The target is a putative LuxR-family response regulator from Leptospira.

Target sequence: MKKQVYIVDDHPLVVDALQNLIAKSEDLECIGSADNIEKAFNDIEQMQPTLVLIDIQLKQNQNGLQLLKRLRTTFPNIAVIIISMLTDDTFVDRAFKLGAMGYVFKEDTTTQIVEAIHTVLKGDYFVSSSQATRLLGHLYRASQKDEKDPIDRLSNRELEVFLMIGEGMPVKEIAANMGLAPSTIETLRSRIKSKLSITENEKLIRVAVEWKYTQAKTDIVVS

Starting binder sequence: SRRRRDERRLRRIILRMFKKLDPPRRRFLIVVIKKLSKRYNGGSGRSEAFREIVRELKKLYRQ

Modelled complex:
């Protein structure tokens, strides 16, 4: 009997690509998709899939980690894999703490998603080899501190904004990407500065760019 | 030898990490080390060192 997969992603081309990859496997089938948390939760409650694929970045002020938390709390037998454009190890750590069993970068979906699904269905956790190396470093730093890294204090939305600043996005573009007003992005930016003990926007930009640069070096080596 | 000394140091570092991490991160450390052990060919010194660490961590995790 085929294992049932449900997809949560607000990009129709991504959903189509995932459905095609899943359909190529004899033992898997996609039984539905949603582009928002509330439709996804209601569908999953009714359909009870074996595994759910969740994009972290959803439109309209929604973060897929919120759905992950709800599903793991309400339906602990349903496995969850996170799919994300976000390569920062902080999101990987947050996802696993909330009960995700896999994390796949969107750029690697074509080559890794079927392996990730099968790994998770066998009861194992999935990370790529490049994630494993970086995550080891992240876990080492976490083990050395009595107090957490300031970036760990960022909310999921604040971390999304921080990473987009590091990509060079102006406030208007960030707002459009997140489906929020520009004034809301300025509020999130102010909260980020407070949590990172930064007073100047120029310094925030430098810190965010430096963070992205470190991650980009790792991604280039993997390819 | 330097290689064996480095492996013993790595083992000590990983075990110390395990003791200081919260329970969810302890589980993820085991997953990470297991993944790294599979990166190397079976029978290599590095691969065997990681596999030994995984076995030790799983034992500690059960306690």
């Amino acid at each position: 009997m085929k294992k049932q997969v449900y997809i949560v992603d607000d990009h129709p081309l991504v959903v189509d690509a995932l459905q095609n990859l899943i359909a190529k496997s004899e033992d898997l089938e996609c039984i539905g998709s949603a582009d928002n948390i509330e439709k996804a939760f209601n569908d999953i409650e009714q359909m009870q899939p074996t595994l759910v694929l969740i994009d972290i970045q959803l439109k309209q002020n929604q973060n897929g980690l919120q759905l992950l938390k709800r599903l793991r709390t309400t339906f602990p037998n349903i496995a969850v894999i996170i799919i994300s454009m976000l390569t920062d190890d902080t999101f990987v750590d947050r996802a696993f703490k909330l009960g995700a069993m896999g994390y796949v970068f969107k750029e690697d979906t074509t080559t890794q998603i079927v392996e990730a699904i099968h790994t998770v269905l066998k009861g194992d956790y999935f990370v790529s080899s490049s994630q494993a190396t970086r995550l080891l470093g992240h876990l080492y730093r976490a083990s050395q501190k009595d107090e957490k890294d300031p970036i760990d204090r960022l909310s999921n939305r604040e971390l999304e904004v921080f990473l987009m600043i590091g990509e060079g996005m102006p406030v208007k573009e960030i707002a459009a990407n997140m489906g929020l007003a520009p004034s809301t992005i300025e509020t999130l930016r102010s909260r980020i500065k407070s949590k990172l003990s930064i007073t100047e926007n120029e310094k925030l930009i430098r810190v965010a760019v430096e963070w992205k640069y470190t991650q980009a070096k790792t991604d280039i080596v993997v390819s | 030898s330097r290689r064996r000394r480095d492996e013993r140091r790595l083992r000590r570092i990983i075990l110390r990490m395990f003791k200081k991490l919260d329970p969810p991160r302890r589980r993820f450390l085991i997953v990470v080390i297991k993944k790294l052990s599979k990166r190397y060919n079976g029978g290599s010194g590095r691969s065997e060192a990681f596999r030994e660490i995984v076995r030790e961590l799983k034992k500690l995790y059960r306690q």

All structures and effects on binding described here are computed predictions, and none has been tested by experiment.

## Candidate 1

R25L + R27G replaces two arginines in the second helix of the starting binder, the initial baseline. R25 forms a salt bridge with target D93 and lies against L139, A142 and the like-charged K97, while R27 rests on target Y125 and hydrogen-bonds to it.

The variant is predicted to be the weaker binder and is set aside. L25 still touches target D93, K97 and L139 but has no charge to pair with the aspartate, and G27 hardly reaches Y125. Either lost polar interaction could account for the decline.

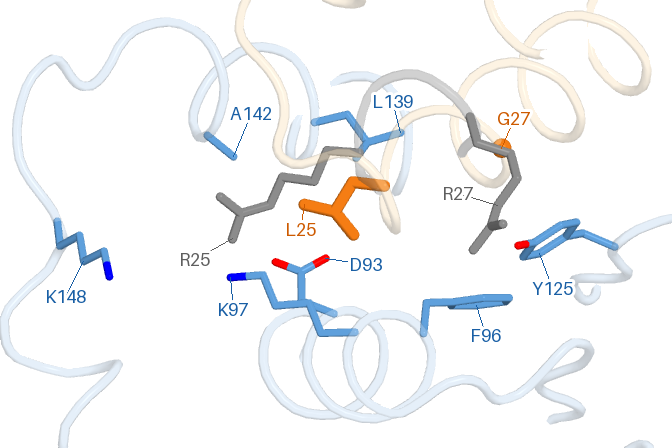
R25L + R27G near target D93, K97 and Y125, with old side chains in gray, new ones in orange and target residues in blue. In every panel, a dashed line is a polar contact in that particular model; only those that persist from model to model count as bonds in the text.

## Candidate 2

R25K + L29R keeps a positive charge opposite target D93 and adds another where the binder's L29 meets target L139.

Modeling suggests that the binder loses much of its affinity. It has no dependable placement, so new contacts cannot be assigned. A charge against the target's leucine is plausibly costly, though the shorter lysine may also contribute.

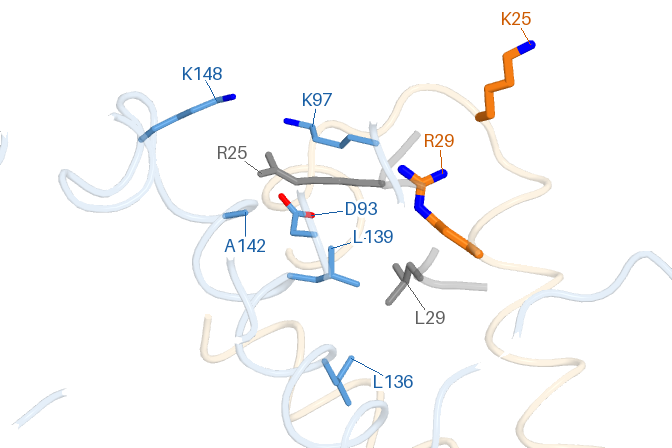
R25K + L29R overlaid on the baseline pose, near target D93, K97 and L139.

## Candidate 3

M17P + R27I involves the binder's first two helices. M17, in the first, lies across target L136, L139, Y140 and S143, and R27 bonds to target Y125.

The pair likely makes a far looser binder, whose position on the target is uncertain. Proline lacks both methionine's reach and the backbone hydrogen that a helix needs, making it a reasonable suspect, but isoleucine also forfeits a hydrogen bond.

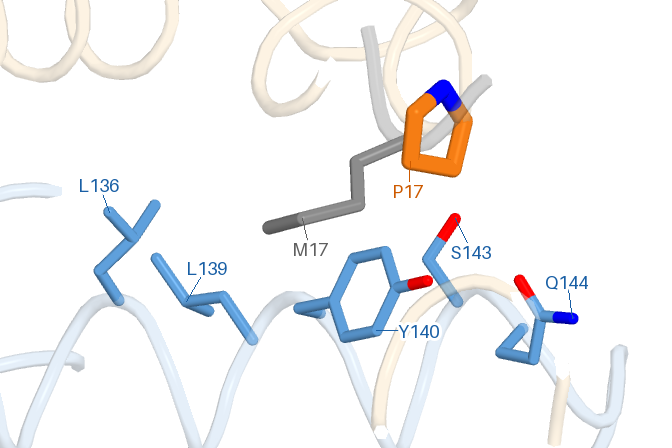
M17P beside target L136, L139, Y140 and S143.

## Candidate 4

R25H + F28M + K35V runs along the second helix. R25 pairs with target D93, F28 leans on target F96, and K35 hydrogen-bonds to the backbone of target V127 while touching S128, S129 and A132.

Predicted binding shows essentially no change, and the baseline stays. H25 hydrogen-bonds to target D93 and K97, M28 reaches both F96 and L139, and V35 touches S129 and A132 without the backbone bond. Histidine may be an adequate polar substitute, or gains and losses may cancel.

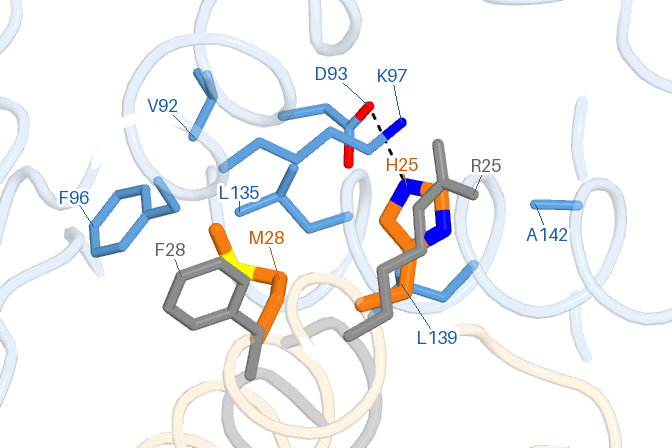
R25H + F28M among target D93, F96, K97 and L139.

## Candidate 5

D22N + F28I + L36F alters a binder loop residue that forms a salt bridge with target K97, along with the helix residues facing target F96 and A132.

The candidate is classed as roughly neutral for predicted affinity and is not adopted. N22 loses the bridge, I28 touches target F96 and L139, and F36 spreads over target A132, T133, L136 and V222. The binder's M17 and I33 both slip off L136, so the added contact may only offset the losses.

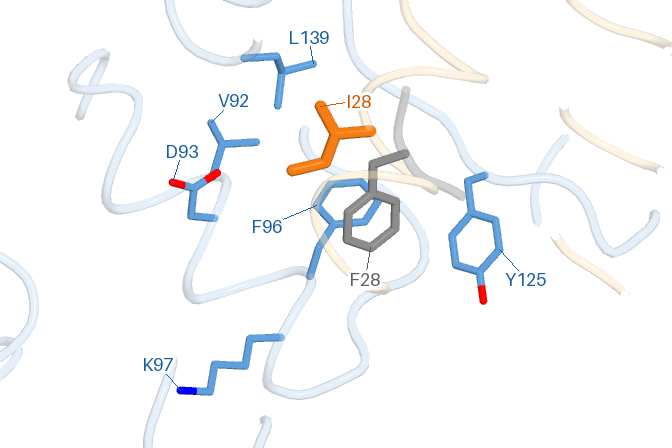
F28I near target F96, Y125 and L139.

## Candidate 6

R27F + V32L puts an aromatic ring beside target Y125 and enlarges a valine seated against target A132, L135 and L136.

Compared with the baseline, this variant is the weaker binder in the model. F27 stays against Y125 but cannot hydrogen-bond. L32 adds target L139, while the binder's M17 and L21 lose L136 and L139, respectively. The missing bond, crowding by leucine, or both may be responsible.

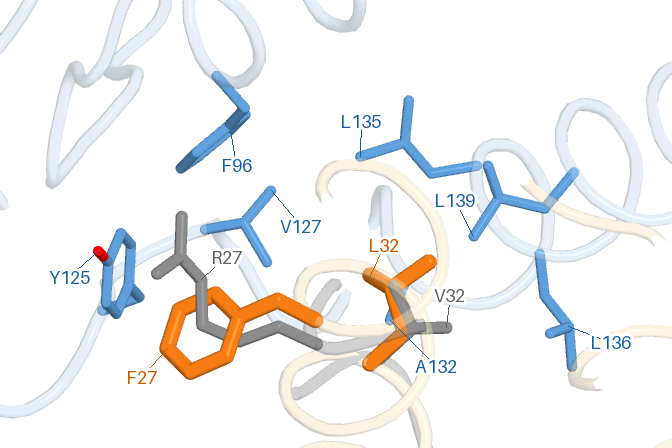
R27F + V32L with target Y125, A132, L135 and L136.

## Candidate 7

K20A + R27E + I33L changes the binder residues that touch target S143, Y125 and L136, respectively, and reverses the charge at position 27.

Modeling suggests a loss of affinity. A20 keeps its contact, but E27 only grazes Y125, and L33 only grazes L136, which the binder's M17 also leaves. Weakening at these two sites seems a likelier cause than shortening the lysine.

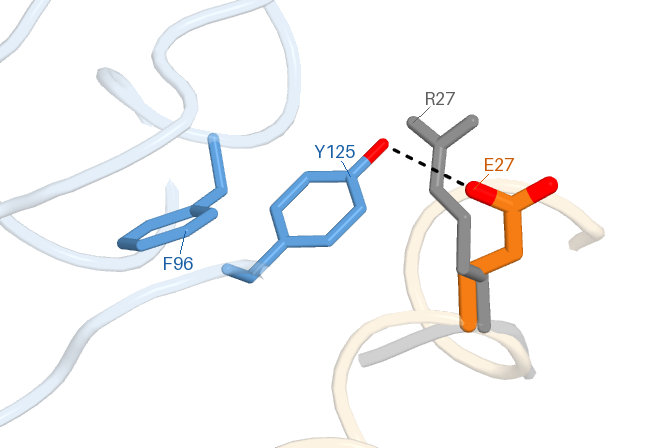
R27E beside target F96 and Y125.

## Candidate 8

K20H + R39K replaces the lysine against target S143 and an arginine that hydrogen-bonds to target T133 and the backbone of S129.

The binder is likely neither tighter nor looser, and the baseline holds. H20 retains S143, K39 makes only glancing contact, and the binder's Y40 picks up target V222. The arginine's hydrogen bonds appear dispensable in this setting.

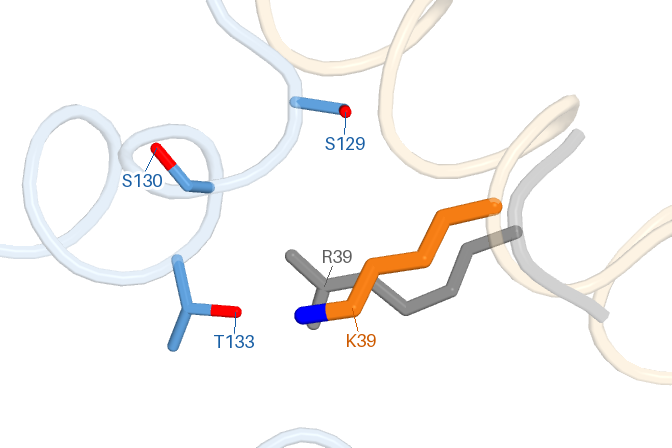
R39K near target S129, S130 and T133.

## Candidate 9

R25G + V31A + I33V trims three second-helix side chains, which meet target D93, Y125 and L136, respectively.

The computed effect is a decrease in binding. G25 has no lasting contact, V33 scarcely reaches L136, and A31 still touches Y125. Glycine removes the salt bridge and tends to destabilize helices, which offers a plausible explanation, although its effect is not isolated.

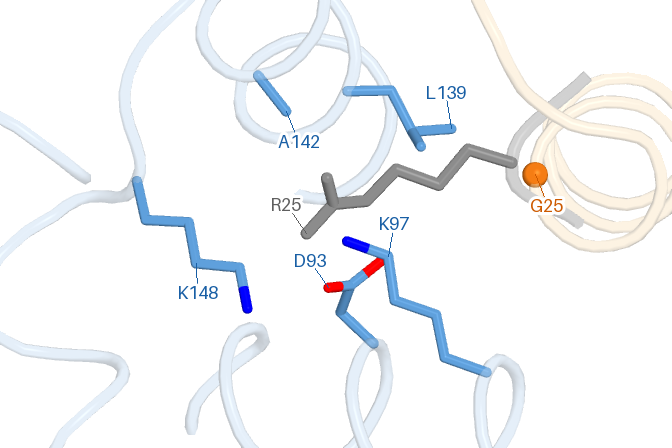
R25G opposite target D93, K97, L139 and A142.

## Candidate 10

R25M + L36F removes the charge paired with target D93 and enlarges the leucine resting on target A132.

The prediction classes this pair as strongly affinity-reducing. M25 lies against target D93, K97 and L139 without a polar bond, and F36 covers A132, T133 and L136. Because L36F is tolerated in candidate 5, suspicion falls on the lost salt bridge, though the contacts do not explain so large a drop.

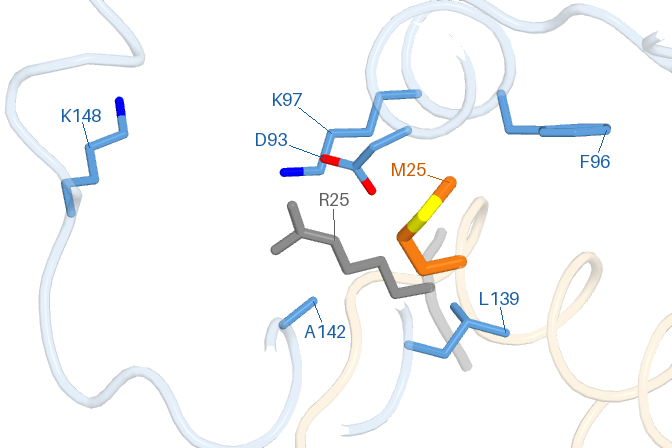
R25M near target D93, K97 and L139.

## Candidate 11

M17E + F28Y places an acid where methionine spans target L136, L139, Y140 and S143, and adds a hydroxyl to the ring against target F96.

The resulting variant is predicted to be much the weaker binder. Its bound arrangement is unresolved. Both changes bring polar groups to largely nonpolar surfaces, where shedding water probably costs more than the contacts repay.

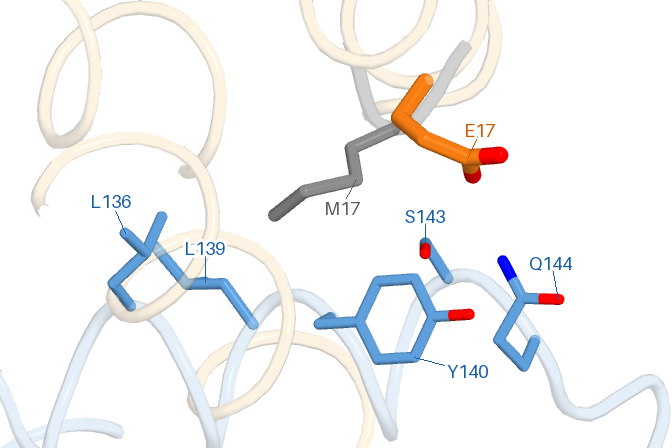
M17E overlaid on the baseline pose, beside target L136, L139 and Y140.

## Candidate 12

I13L + R25V + R27H alters a first-helix contact with target Y140 and both arginines that bond to target D93 and Y125.

Modeling suggests a large loss of affinity and yields no trustworthy complex. Valine cannot pair with D93, and histidine may be too short to replace R27, but the individual effects remain unknown.

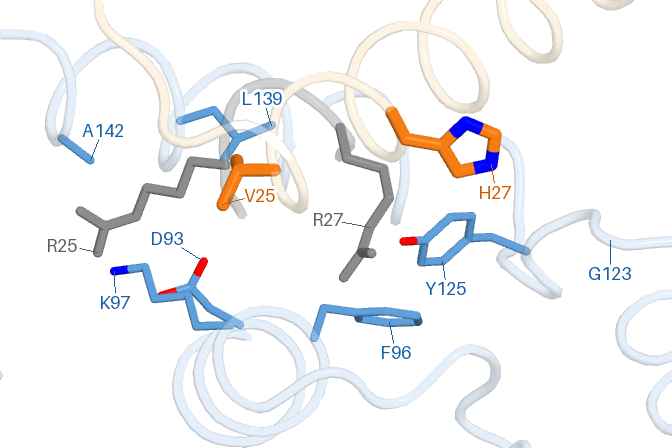
R25V + R27H near target D93, K97 and Y125.

## Candidate 13

R25W + L36W introduces tryptophans at the salt bridge to target D93 and at the contact with target A132.

These changes likely make the binder far looser. The model cannot place it reliably, so an explanation is tentative: the charge pair is gone, and the bulky rings may keep the second helix from seating.

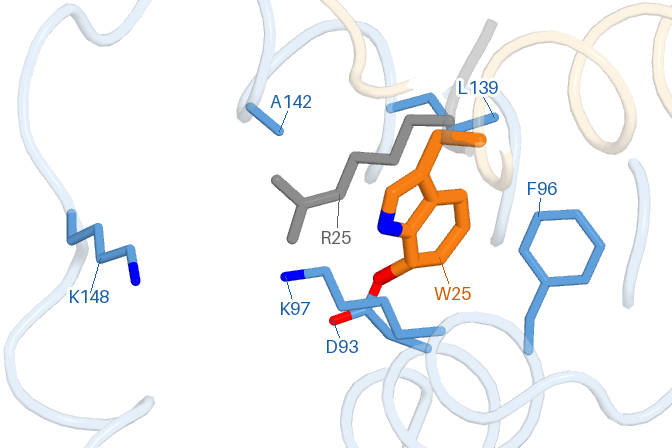
R25W beside target D93, F96, K97 and L139.

## Candidate 14

R27K + F28L changes neighbors in the second helix, the arginine bonded to target Y125 and the phenylalanine against target F96.

Predicted binding increases, and this candidate becomes the baseline. K27 preserves both the contact and the hydrogen bond with Y125. L28 touches target L139 as well as F96, and the binder's R25 settles against D93. Leucine may fit this nonpolar patch better while lysine maintains the polar link. Reaching L139 is not the whole explanation, since M28 and I28 also do so in candidates that show no gain.

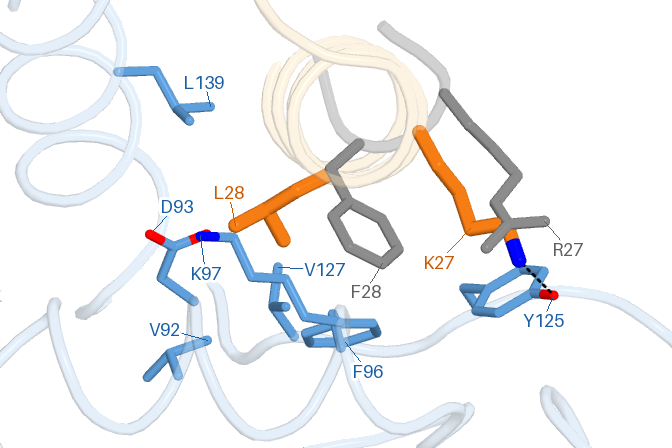
R27K + F28L with target F96, Y125 and L139.

## Candidate 15

R39N + E52S is made on the new baseline, where R39 hydrogen-bonds to target T133 and E52, in the third helix, has no persistent target contact.

The pair is classed as about neutral for predicted affinity and is not carried forward. N39 bonds to target S129 instead, and S52 stays out of the interface. Position 39 again appears to accept different polar side chains.

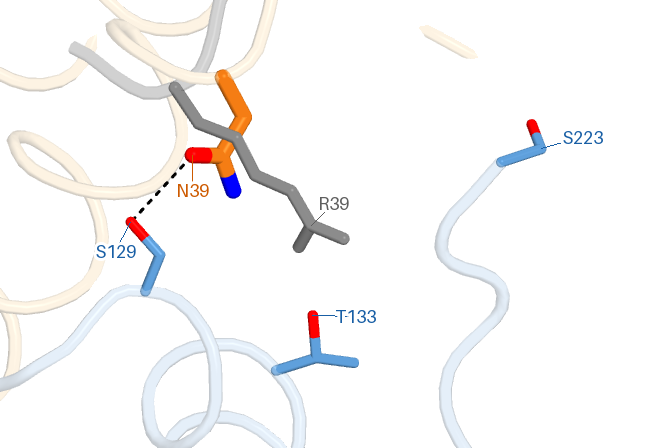
R39N near target S129, T133 and S223.

## Candidate 16

L10I + D22Y + K35Y replaces two binder residues that only brush target V221 and K97, and one that is more engaged. In this baseline, K35 forms a salt bridge with target E115 besides bonding to the V127 backbone.

The variant is expected to bind more weakly and is dropped. Y35 keeps the backbone bond but loses the bridge, and neither I10 nor Y22 holds a steady contact. The lost charge may matter, although K35V is tolerated in candidate 4, whose baseline lacks that bridge. Tyrosine's bulk may also contribute, since the binder's L36 leaves target A132.

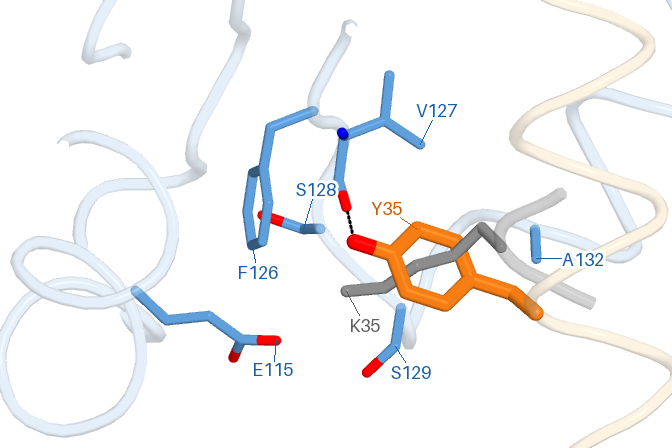
K35Y among target E115, V127, S129 and A132.

## Candidate 17

I13T + P24V + V31A changes the binder's I13, against target Y140 and I220, P24, against target K97, and V31, against target Y125, F126 and V127.

Modeling suggests that the binder gains affinity, and all three changes are kept. T13 retains both partners, V24 meets target F96, and A31 keeps only Y125. The binder's K27 now hydrogen-bonds to the backbone of target G123. A new nonpolar contact and a small resettling of the second helix may explain the gain, but no single change can be credited.

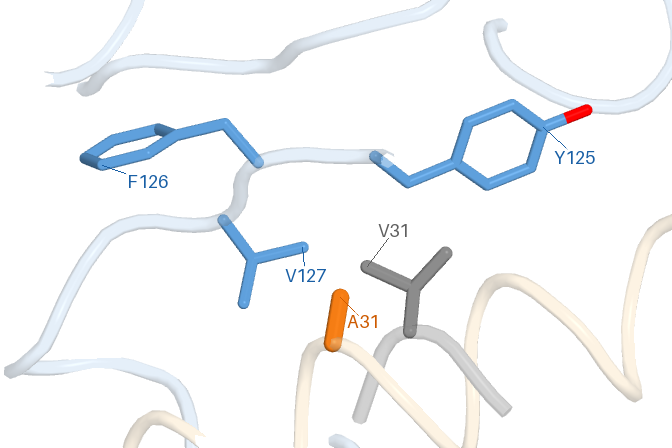
V31A beside target Y125, F126 and V127.

## The final design

Candidate 17 is the best design overall. It carries I13T + P24V + R27K + F28L + V31A and is predicted to bind far better than the start, with a confidently modeled interface.

Final binder sequence: SRRRRDERRLRRTILRMFKKLDPVRRKLLIAVIKKLSKRYNGGSGRSEAFREIVRELKKLYRQ

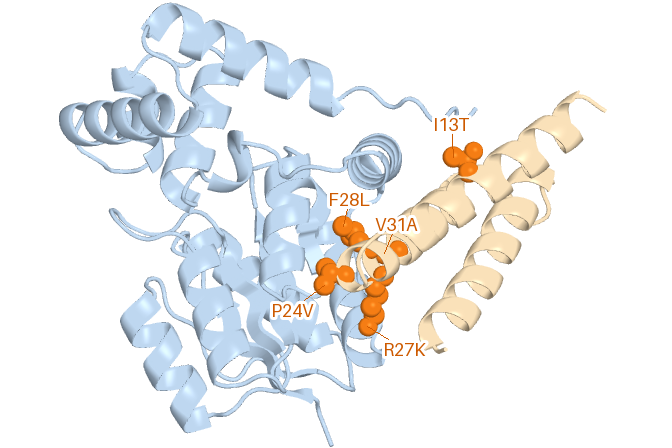
The final complex, with the target in pale blue, the binder in pale orange and side chains that differ from the start as orange spheres.

The predictions favor a nonpolar center made of moderately sized side chains. The binder's V24, L28, L29, V32 and L36 cover target F96, A132, L135, L136 and L139, while M17 reaches from the first helix to L136, L139 and Y140.

Around that center, they favor specific polar partners. Binder position 25 is best served by a group that bonds to target D93, with arginine retained and histidine tolerated. Position 27 suits a long, positive hydrogen-bond donor near target Y125 and G123, and K35 and K38 pair with target E115. Positions 20 and 39 appear permissive, threonine serves at 13, and alanine suffices at 31.

The predictions disfavor nonpolar residues or glycine at 25 and 27, an acid at 27, charge at 17 or 29, and proline at 17. Added bulk at 28, 32, 35 or 36 brings no gain in any combination tried. Because every candidate combines changes, these preferences are inferences from the pattern across candidates.